# Minibinder interface with a Bacillota phosphoglycolate phosphatase

## The starting design

The starting design was a 63-residue minibinder modelled against phosphoglycolate phosphatase from Bacillota.

Target sequence: MKLVVCFPGIGYHCDKPLLYYSRKLAACAGYDHTLLLQYTYHKDGLRGSPAALREAFDTLYAQAEAQLSAVDWPQYDDVLFLSKSIGTAVSAAFAQRHGIPCRQILYTPLSLTFAFAPQNALAFLGTADSWSDVSSVAAAARANGTPLCLYENANHSLETGNVLHDLATLQDVMQKTQTFIADTLH

Starting binder: MSFRMTATIDGVTLTFDVDEDFVSFVRFLARWIADNGGTEEERRRLADYLDVIDEYERRKAAQ

Here is the predicted structure of the unmutated complex.
């Protein structure tokens, strides 16, 4: 059986374009079991301080633990995590701490994401993403051996504000996502 | 300044460019673990990264 789990960001839920289309591609590739995480978190201080980041991560991680507590991981022979922003840190931490063999797609990861050394992952990041030190995140990805696709002038949604350009960007992101999903674990 | 360095990180040998952006990441990670704790695996990885930036600083100082 094949399972896909979606780890959203704060304010970037699983029906937003990056997670919506990527989980549809997973379904087309045979991931017939889908879990969509939801957070009950409303603070807007994620960009602020280290304390705000810790509070957000701890809250969201605890909610992921609760929502995934009943999953029988051994019954799945193929597990895919799709994640966004702080959800990439939650995803990587969950996989590491539970020893889950999975592949991960990391949409707009944070520096914190690489504290958990995500394995078998592909990452996507905009060079104008204001939520992190983009060059530092890119350096962390290289040191972790994580392939990273960069999108010039794109923000934390992988958008520039030019709608037709942004649709072309989304197509490119989804093409790379589809290729990653189609490959076997290596 | 950038040096191409080979290092073993949590038992995996990698060759990559080490520069001030990588130092910035390691400083973030060290602060995070100091303030919040970390698993043994996370602490081991940090220790390996700290060895890399120690060597980077030695090479930079020798220029």
């Amino acid at each position: 059986m094949k399972l896909v789990v979606c780890f959203p960001g704060i304010g970037y839920h699983c029906d937003k374009p990056l997670l919506y289309y990527s989980r549809k591609l997973a379904a087309c590739a045979g991931y017939d079991h889908t879990l969509l995480l939801q957070y009950t978190y409303h603070k807007d201080g994620l960009r602020g301080s280290p304390a705000a980041l810790r509070e957000a991560f701890d809250t969201l991680y605890a909610q992921a633990e609760a929502q995934l507590s009943a999953v029988d991981w051994p019954q799945y022979d193929d597990v895919l995590f799709l994640s966004k922003s702080i959800g990439t840190a939650v995803s990587a931490a969950f996989a590491q701490r539970h020893g889950i063999p999975c592949r991960q797609i990391l949409y707009t990861p944070l520096s914190l994401t690489f504290a958990f050394a995500p394995q078998n992952a592909l990452a996507f990041l905009g060079t104008a993403d204001s939520w992190s030190d983009v060059s530092s995140v890119a350096a962390a990805a290289r040191a972790n051996g994580t392939p990273l696709c960069l999108y010039e002038n794109a923000n934390h949604s992988l958008e520039t504000g030019n709608v037709l350009h942004d649709l072309a960007t989304l197509q490119d992101v989804m093409q790379k996502t589809q290729t990653f999903i189609a490959d076997t674990l290596h | 300044m950038s040096f191409r360095m080979t290092a073993t990180i949590d038992g995996v040998t990698l060759t990559f460019d080490v520069d001030e952006d990588f130092v910035s990441f390691v400083r973030f990670l060290a602060r995070w673990i100091a303030d919040n704790g970390g698993t043994e695996e996370e602490r081991r990885r940090l220790a390996d990264y700290l060895d890399v930036i120690d060597e980077y600083e030695r090479r930079k100082a020798a220029q």

Binder helix 1 lay across a largely helical surface, setting F22, F25, F28, L29 and W32 against target residues including L53, L112, F114, A115 and A143. On one flank, binder F16 on strand 2 met target A143, and D19 formed a salt bridge with target R142. On the other, helix 2 reached target Q96, R97, F116 and A117.

All structures here were computed, and the outcomes are predictions drawn from them, with nothing measured. Each candidate carried one or more swaps in the binder and was compared with the incumbent, the best design up to that point.

## Helix 1 and target R54

The first candidate was N36F+E41Q. N36 had hydrogen-bonded to and rested against target R54, while E41 lay against target Q96. Model output indicated improved binding, and this became the incumbent. F36 spread over target P50, A51 and R54, with a backbone hydrogen bond to R54. Q41 only grazed Q96, and binder E42 lost its salt bridge to target R97. Either the added packing or the removed charge could have helped.

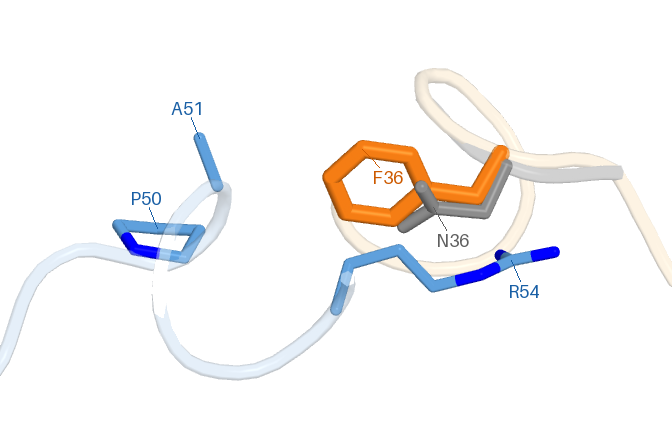
N36F beside target P50, A51 and R54, with the old side chain gray, the new one orange and target residues blue. Throughout, dashed lines are the polar contacts of just the one model drawn; only those that persist from model to model count as bonds in the text.

F28T replaced a ring that sat on target S111 and L112. Built from the incumbent, it was predicted to be much the weaker binder. T28 made no lasting contact, and new polar links from binder G37 and E42 did not compensate. Threonine was probably too short to cover the leucine, and its branched side chain also suits helices poorly.

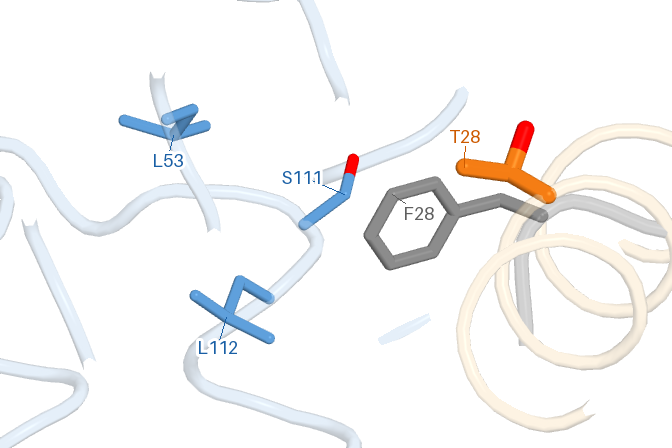
F28T with target L53, S111 and L112.

F36K exchanged the ring over target P50, A51 and R54 for a lysine. Introducing it brought a steep decline in predicted binding. The model could not place the binder reliably, leaving no contacts to read. A positive charge next to R54 may have been repelled.

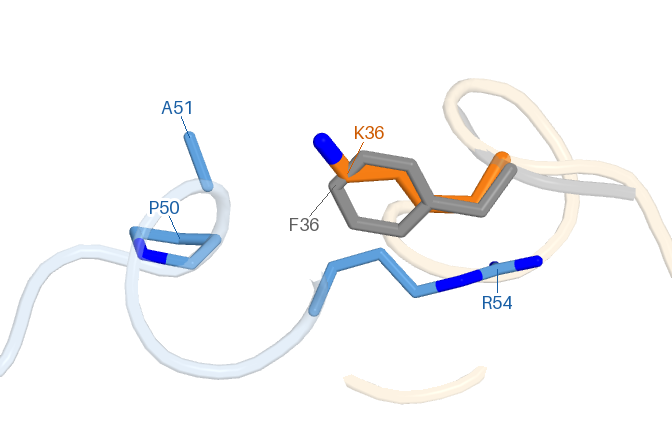
F36K, laid onto the incumbent's pose, near target P50, A51 and R54.

F25Y+F36Y added a hydroxyl to two rings. F25 had nestled against target S111, F114 and A140, and F36 against P50, A51 and R54. What the pair did, basically, was reduce computed binding sharply. Y25 hydrogen-bonded to the target backbone at F114 and A115 but stopped packing on F114, while Y36 bonded to the A51 backbone and left P50. The new bonds may not have repaid the lost packing and the cost of stripping water from the hydroxyls, though neither swap was tested alone.

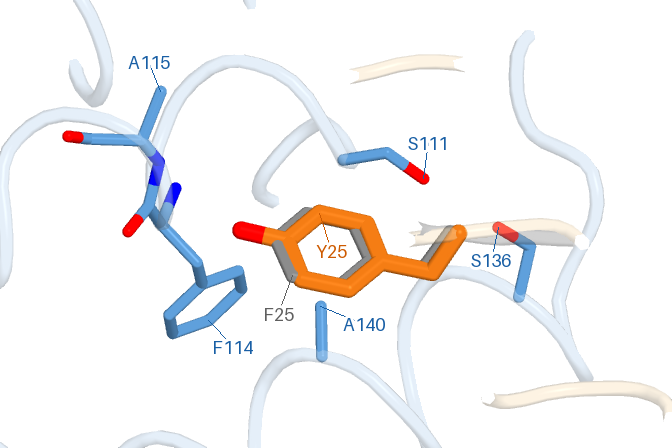
F25Y among target S111, F114, A115, S136 and A140.

## Strand 2 and the ends of the site

D17E lengthened an acidic side chain that only brushed target R142. The variant showed essentially unchanged predicted binding and was not kept. E17 stayed just as marginal, so the extra reach apparently bought no useful charge pairing.

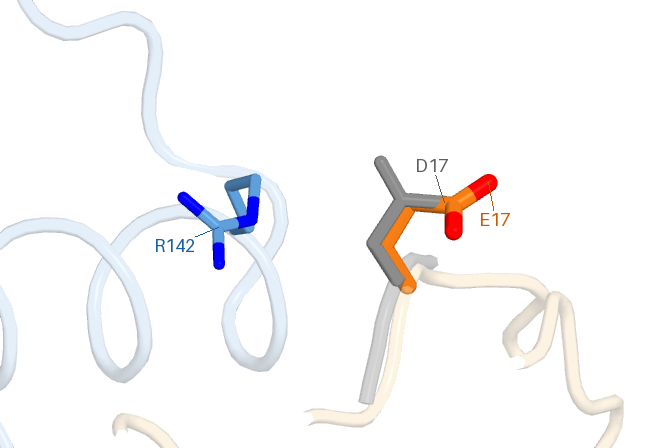
D17E beside target R142.

R31G+F36N+Q41E restored two starting residues and put glycine into helix 1. R31 had no steady partner, F36 covered target P50, A51 and R54, and Q41 grazed target Q96. Model output pointed to severely impaired binding, with no dependable placement of the binder. This sequence differed from the start only by R31G, so a helix loosened by glycine was a plausible cause, although the reversions could have contributed.

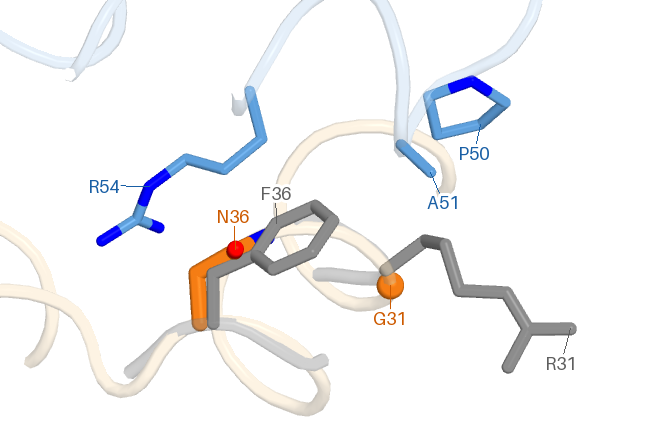
F36N and R31G, laid onto the incumbent's pose, with target P50, A51 and R54.

F36N alone then removed the ring from target P50, A51 and R54 while keeping Q41. Built from the incumbent, it was predicted to bind neither appreciably more nor less strongly, and F36 stayed. N36 recovered its hydrogen bond to R54, and binder W32 regained target F57. The two arrangements seemed interchangeable, which suggested that E41Q had supplied much of the earlier gain, for reasons its faint contact did not reveal.

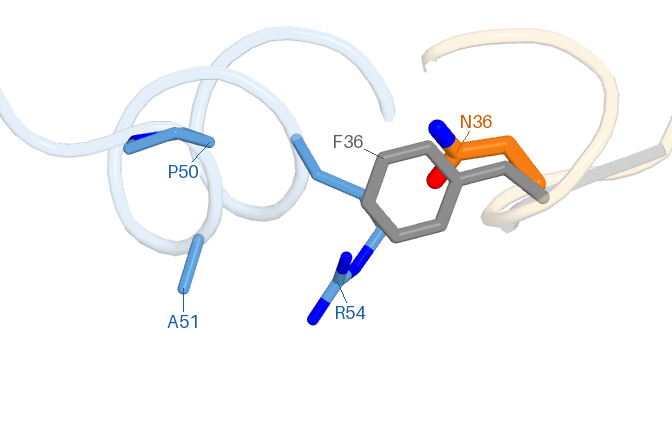
F36N with target P50, A51 and R54.

L14G+F28Y+E42Q altered three separate places. L14 had skimmed target A143, N144 and G145, F28 lay on target S111 and L112, and E42 rested on target F116. Introducing the three gave a large drop in predicted binding. G14 lost contact, Y28 kept both partners, and Q42 hydrogen-bonded to the target's A115 backbone. Glycine might have destabilized the strand, or the tyrosine hydroxyl might have fitted poorly, but the contacts singled out no cause.

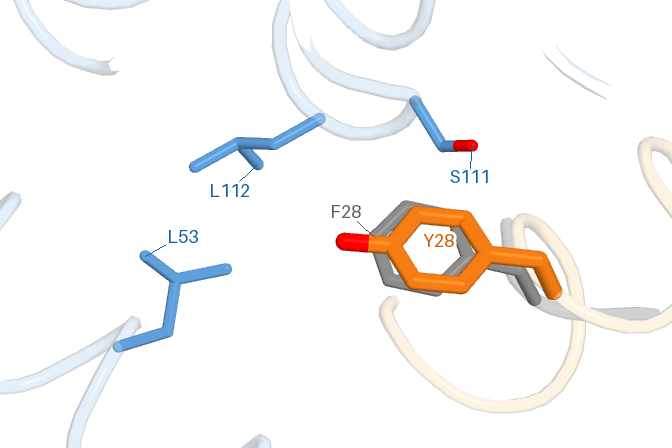
F28Y against target L53, S111 and L112.

L14T changed only the leucine skimming target A143, N144 and G145. What it did was boost predicted binding, and it became the incumbent. T14 merely brushed A143, while the distant salt bridge between binder E42 and target R97 returned. Local contacts did not explain the gain, though threonine favors strands and may have suited this edge better than leucine.

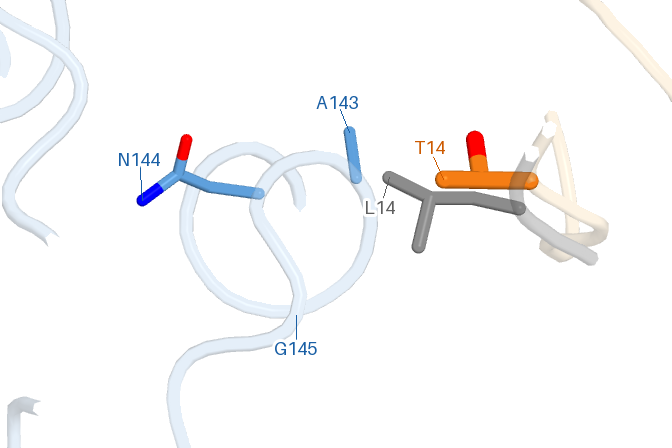
L14T near target A143, N144 and G145.

## The central patch and its polar flanks

F25L+E42Q replaced the ring on target S111, F114 and A140, along with the glutamate that paired with target R97 and lay on F116. The variant showed greatly reduced predicted binding, and no trustworthy pose emerged. Leucine may have underfilled the central site, while glutamine could not form the salt bridge. Their shares could not be separated.

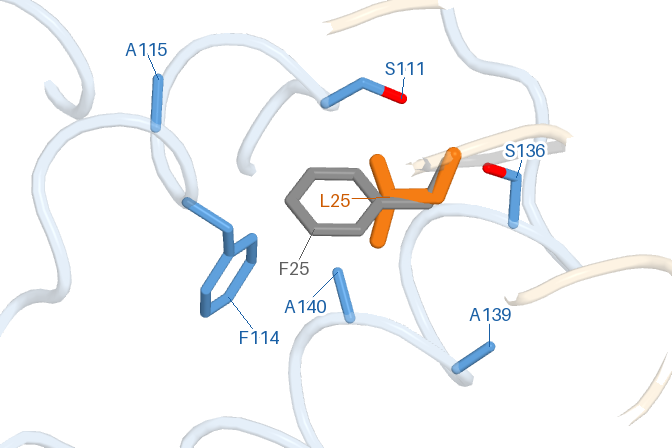
F25L, laid onto the incumbent's pose, among target S111, F114, A115, S136, A139 and A140.

In F28H+R45Q, the outgoing phenylalanine had covered target S111 and L112, and the arginine had leaned on target A117. Model output showed heavily impaired binding, with the binder's position left uncertain. A smaller, polar ring probably made a poor partner for L112, consistent with F28T, but shortening R45 could also have mattered.

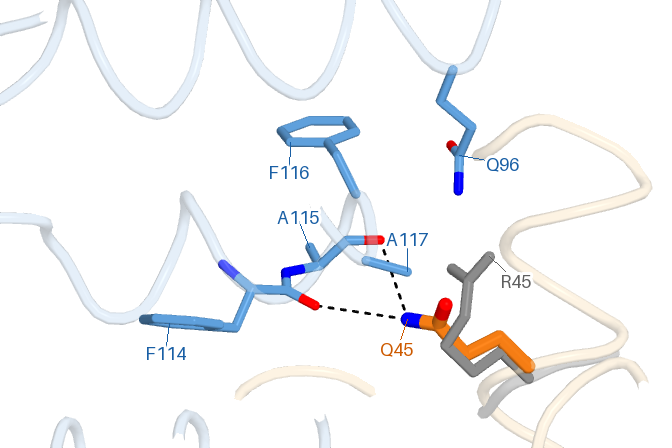
R45Q, laid out with target Q96, F114, A115, F116 and A117.

D19E+D21Y+L29A came next. D19 had formed the salt bridge with target R142, D21 hydrogen-bonded to target S135, and L29 sat on target A115. Built from the incumbent, this was by far the weaker binder in the prediction. E19 lost the bridge, Y21 lay on S135 without bonding to it, and A29 scarcely reached A115. Binder F36 also slipped off target P50 and A51. These losses together probably outweighed the gains, which included a backbone hydrogen bond from Y21 to target S136.

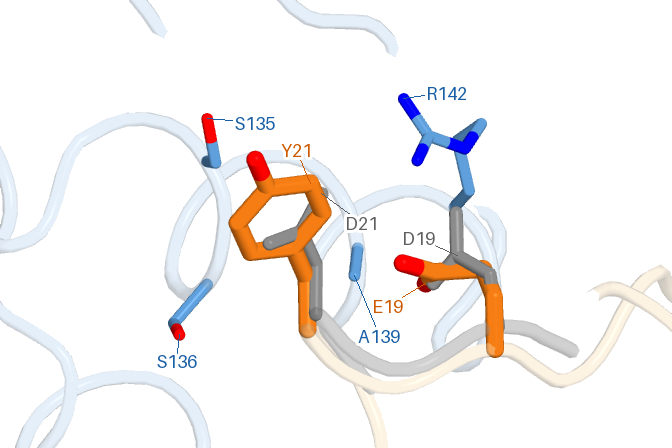
D21Y and D19E with target S135, S136, A139 and R142.

D17L+F25L put leucine in place of both the aspartate brushing target R142 and the ring on target S111, F114 and A140. Introducing them produced a marked fall in predicted binding, and the model settled on no reliable pose. Both candidates containing F25L had now behaved this way, which cast suspicion on the loss of the broad, flat ring without isolating it.

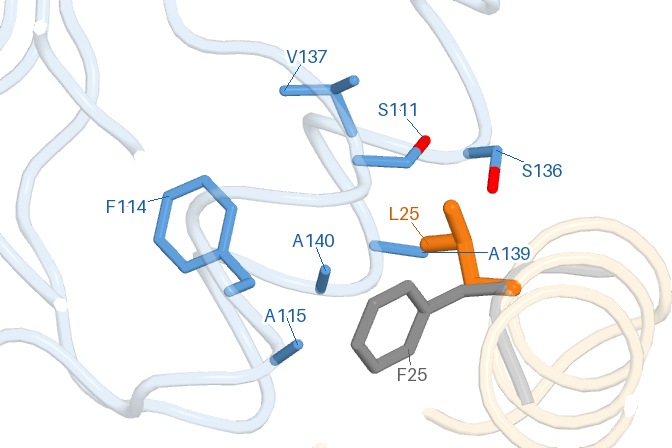
F25L, laid onto the incumbent's pose, with target S111, F114, A115, S136, V137, A139 and A140.

## The rims of the interface

D17Q removed the charge from the residue brushing target R142. What it did, basically, was leave predicted binding as it was, so the incumbent stood. Q17 remained barely in contact. Taken with D17E, this implied that negative charge here contributed little.

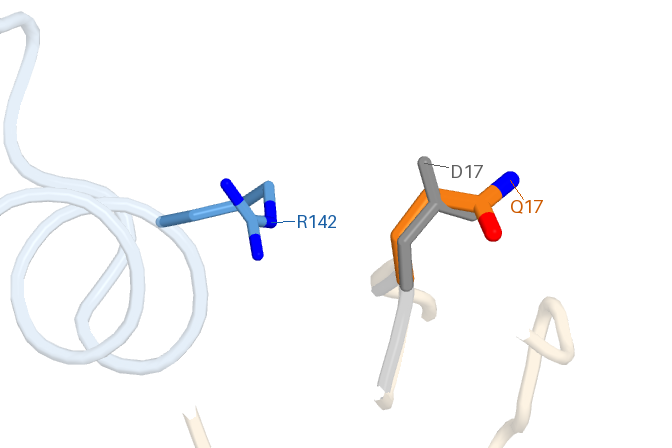
D17Q beside target R142.

F16M+F36H replaced one ring lying on target A143 and another covering target P50, A51 and R54. The variant showed reduced predicted binding, though the loss was milder than the earlier ones. M16 kept A143, while H36 left P50 and A51 to lie along R54 and hydrogen-bond to target D58. Since asparagine had managed without P50 and A51, the more flexible methionine may have been the costlier swap, but this remained unresolved.

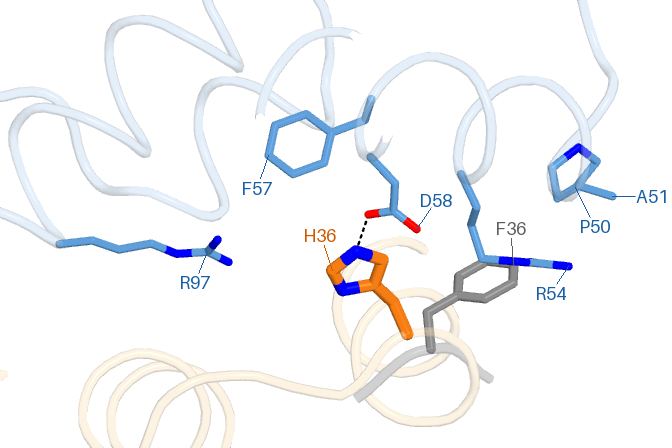
F36H among target P50, A51, R54, F57, D58 and R97.

T14R+D17P+D21S changed two strand residues that lightly touched target A143 and R142, plus the aspartate hydrogen-bonded to target S135. Model output indicated improved binding, and all three were carried forward. R14 lay along target N144 and G145 and hydrogen-bonded to the N144 backbone, while P17 packed against R142. S21 kept the S135 bond and added a backbone bond to target S136. Binder E42 and R45 both gained hydrogen bonds to target Q96. Firmer contact along the rim was a likely reason, though no single swap could be credited.

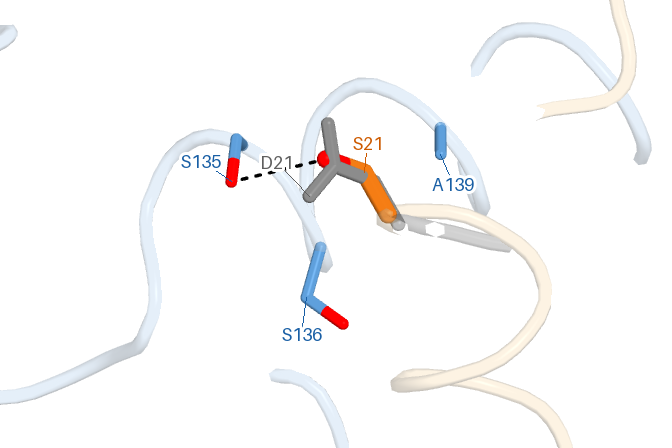
D21S with target S135, S136 and A139.

## The resulting complex

The best design overall carried L14R+D17P+D21S+N36F+E41Q relative to the start. It was predicted to bind far better than the starting design, and its interface was modelled with confidence.

Final binder: MSFRMTATIDGVTRTFPVDESFVSFVRFLARWIADFGGTEQERRRLADYLDVIDEYERRKAAQ

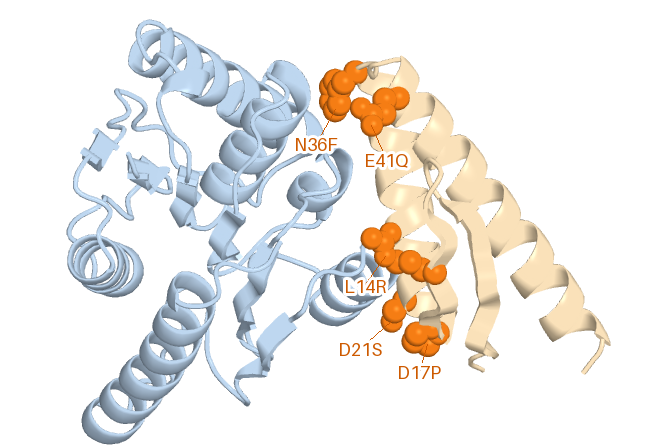
The whole final complex, with the target pale blue, the binder pale orange and side chains that differ from the start as orange spheres.

## What the target wants

The predictions favored a hydrophobic stripe along binder helix 1, with F25 on target F114 and A140, F28 on S111 and L112, and L29 on A115. F22 and W32 extended that stripe but were never varied. Every candidate that replaced F25 or F28 fared far worse, even with tyrosine, although only F28T was tested alone.

At the rims, the predictions favored keeping F16 on target A143 and a small hydrogen-bonding residue at binder position 21 facing S135. Position 14 did better with threonine than leucine, and the best design combined arginine there, reaching the target's N144 backbone, with proline at 17 against R142. Position 36 accepted phenylalanine or asparagine beside target R54. On helix 2, neutral glutamine appeared preferable at 41, while E42 and R45 held target Q96, F116 and A117.

The predictions argued against smaller or more polar residues in the central stripe, lysine next to target R54 and, less certainly, glycine within the binder's helix or strand. Extra hydrogen bonds did not rescue candidates that also gave up central packing.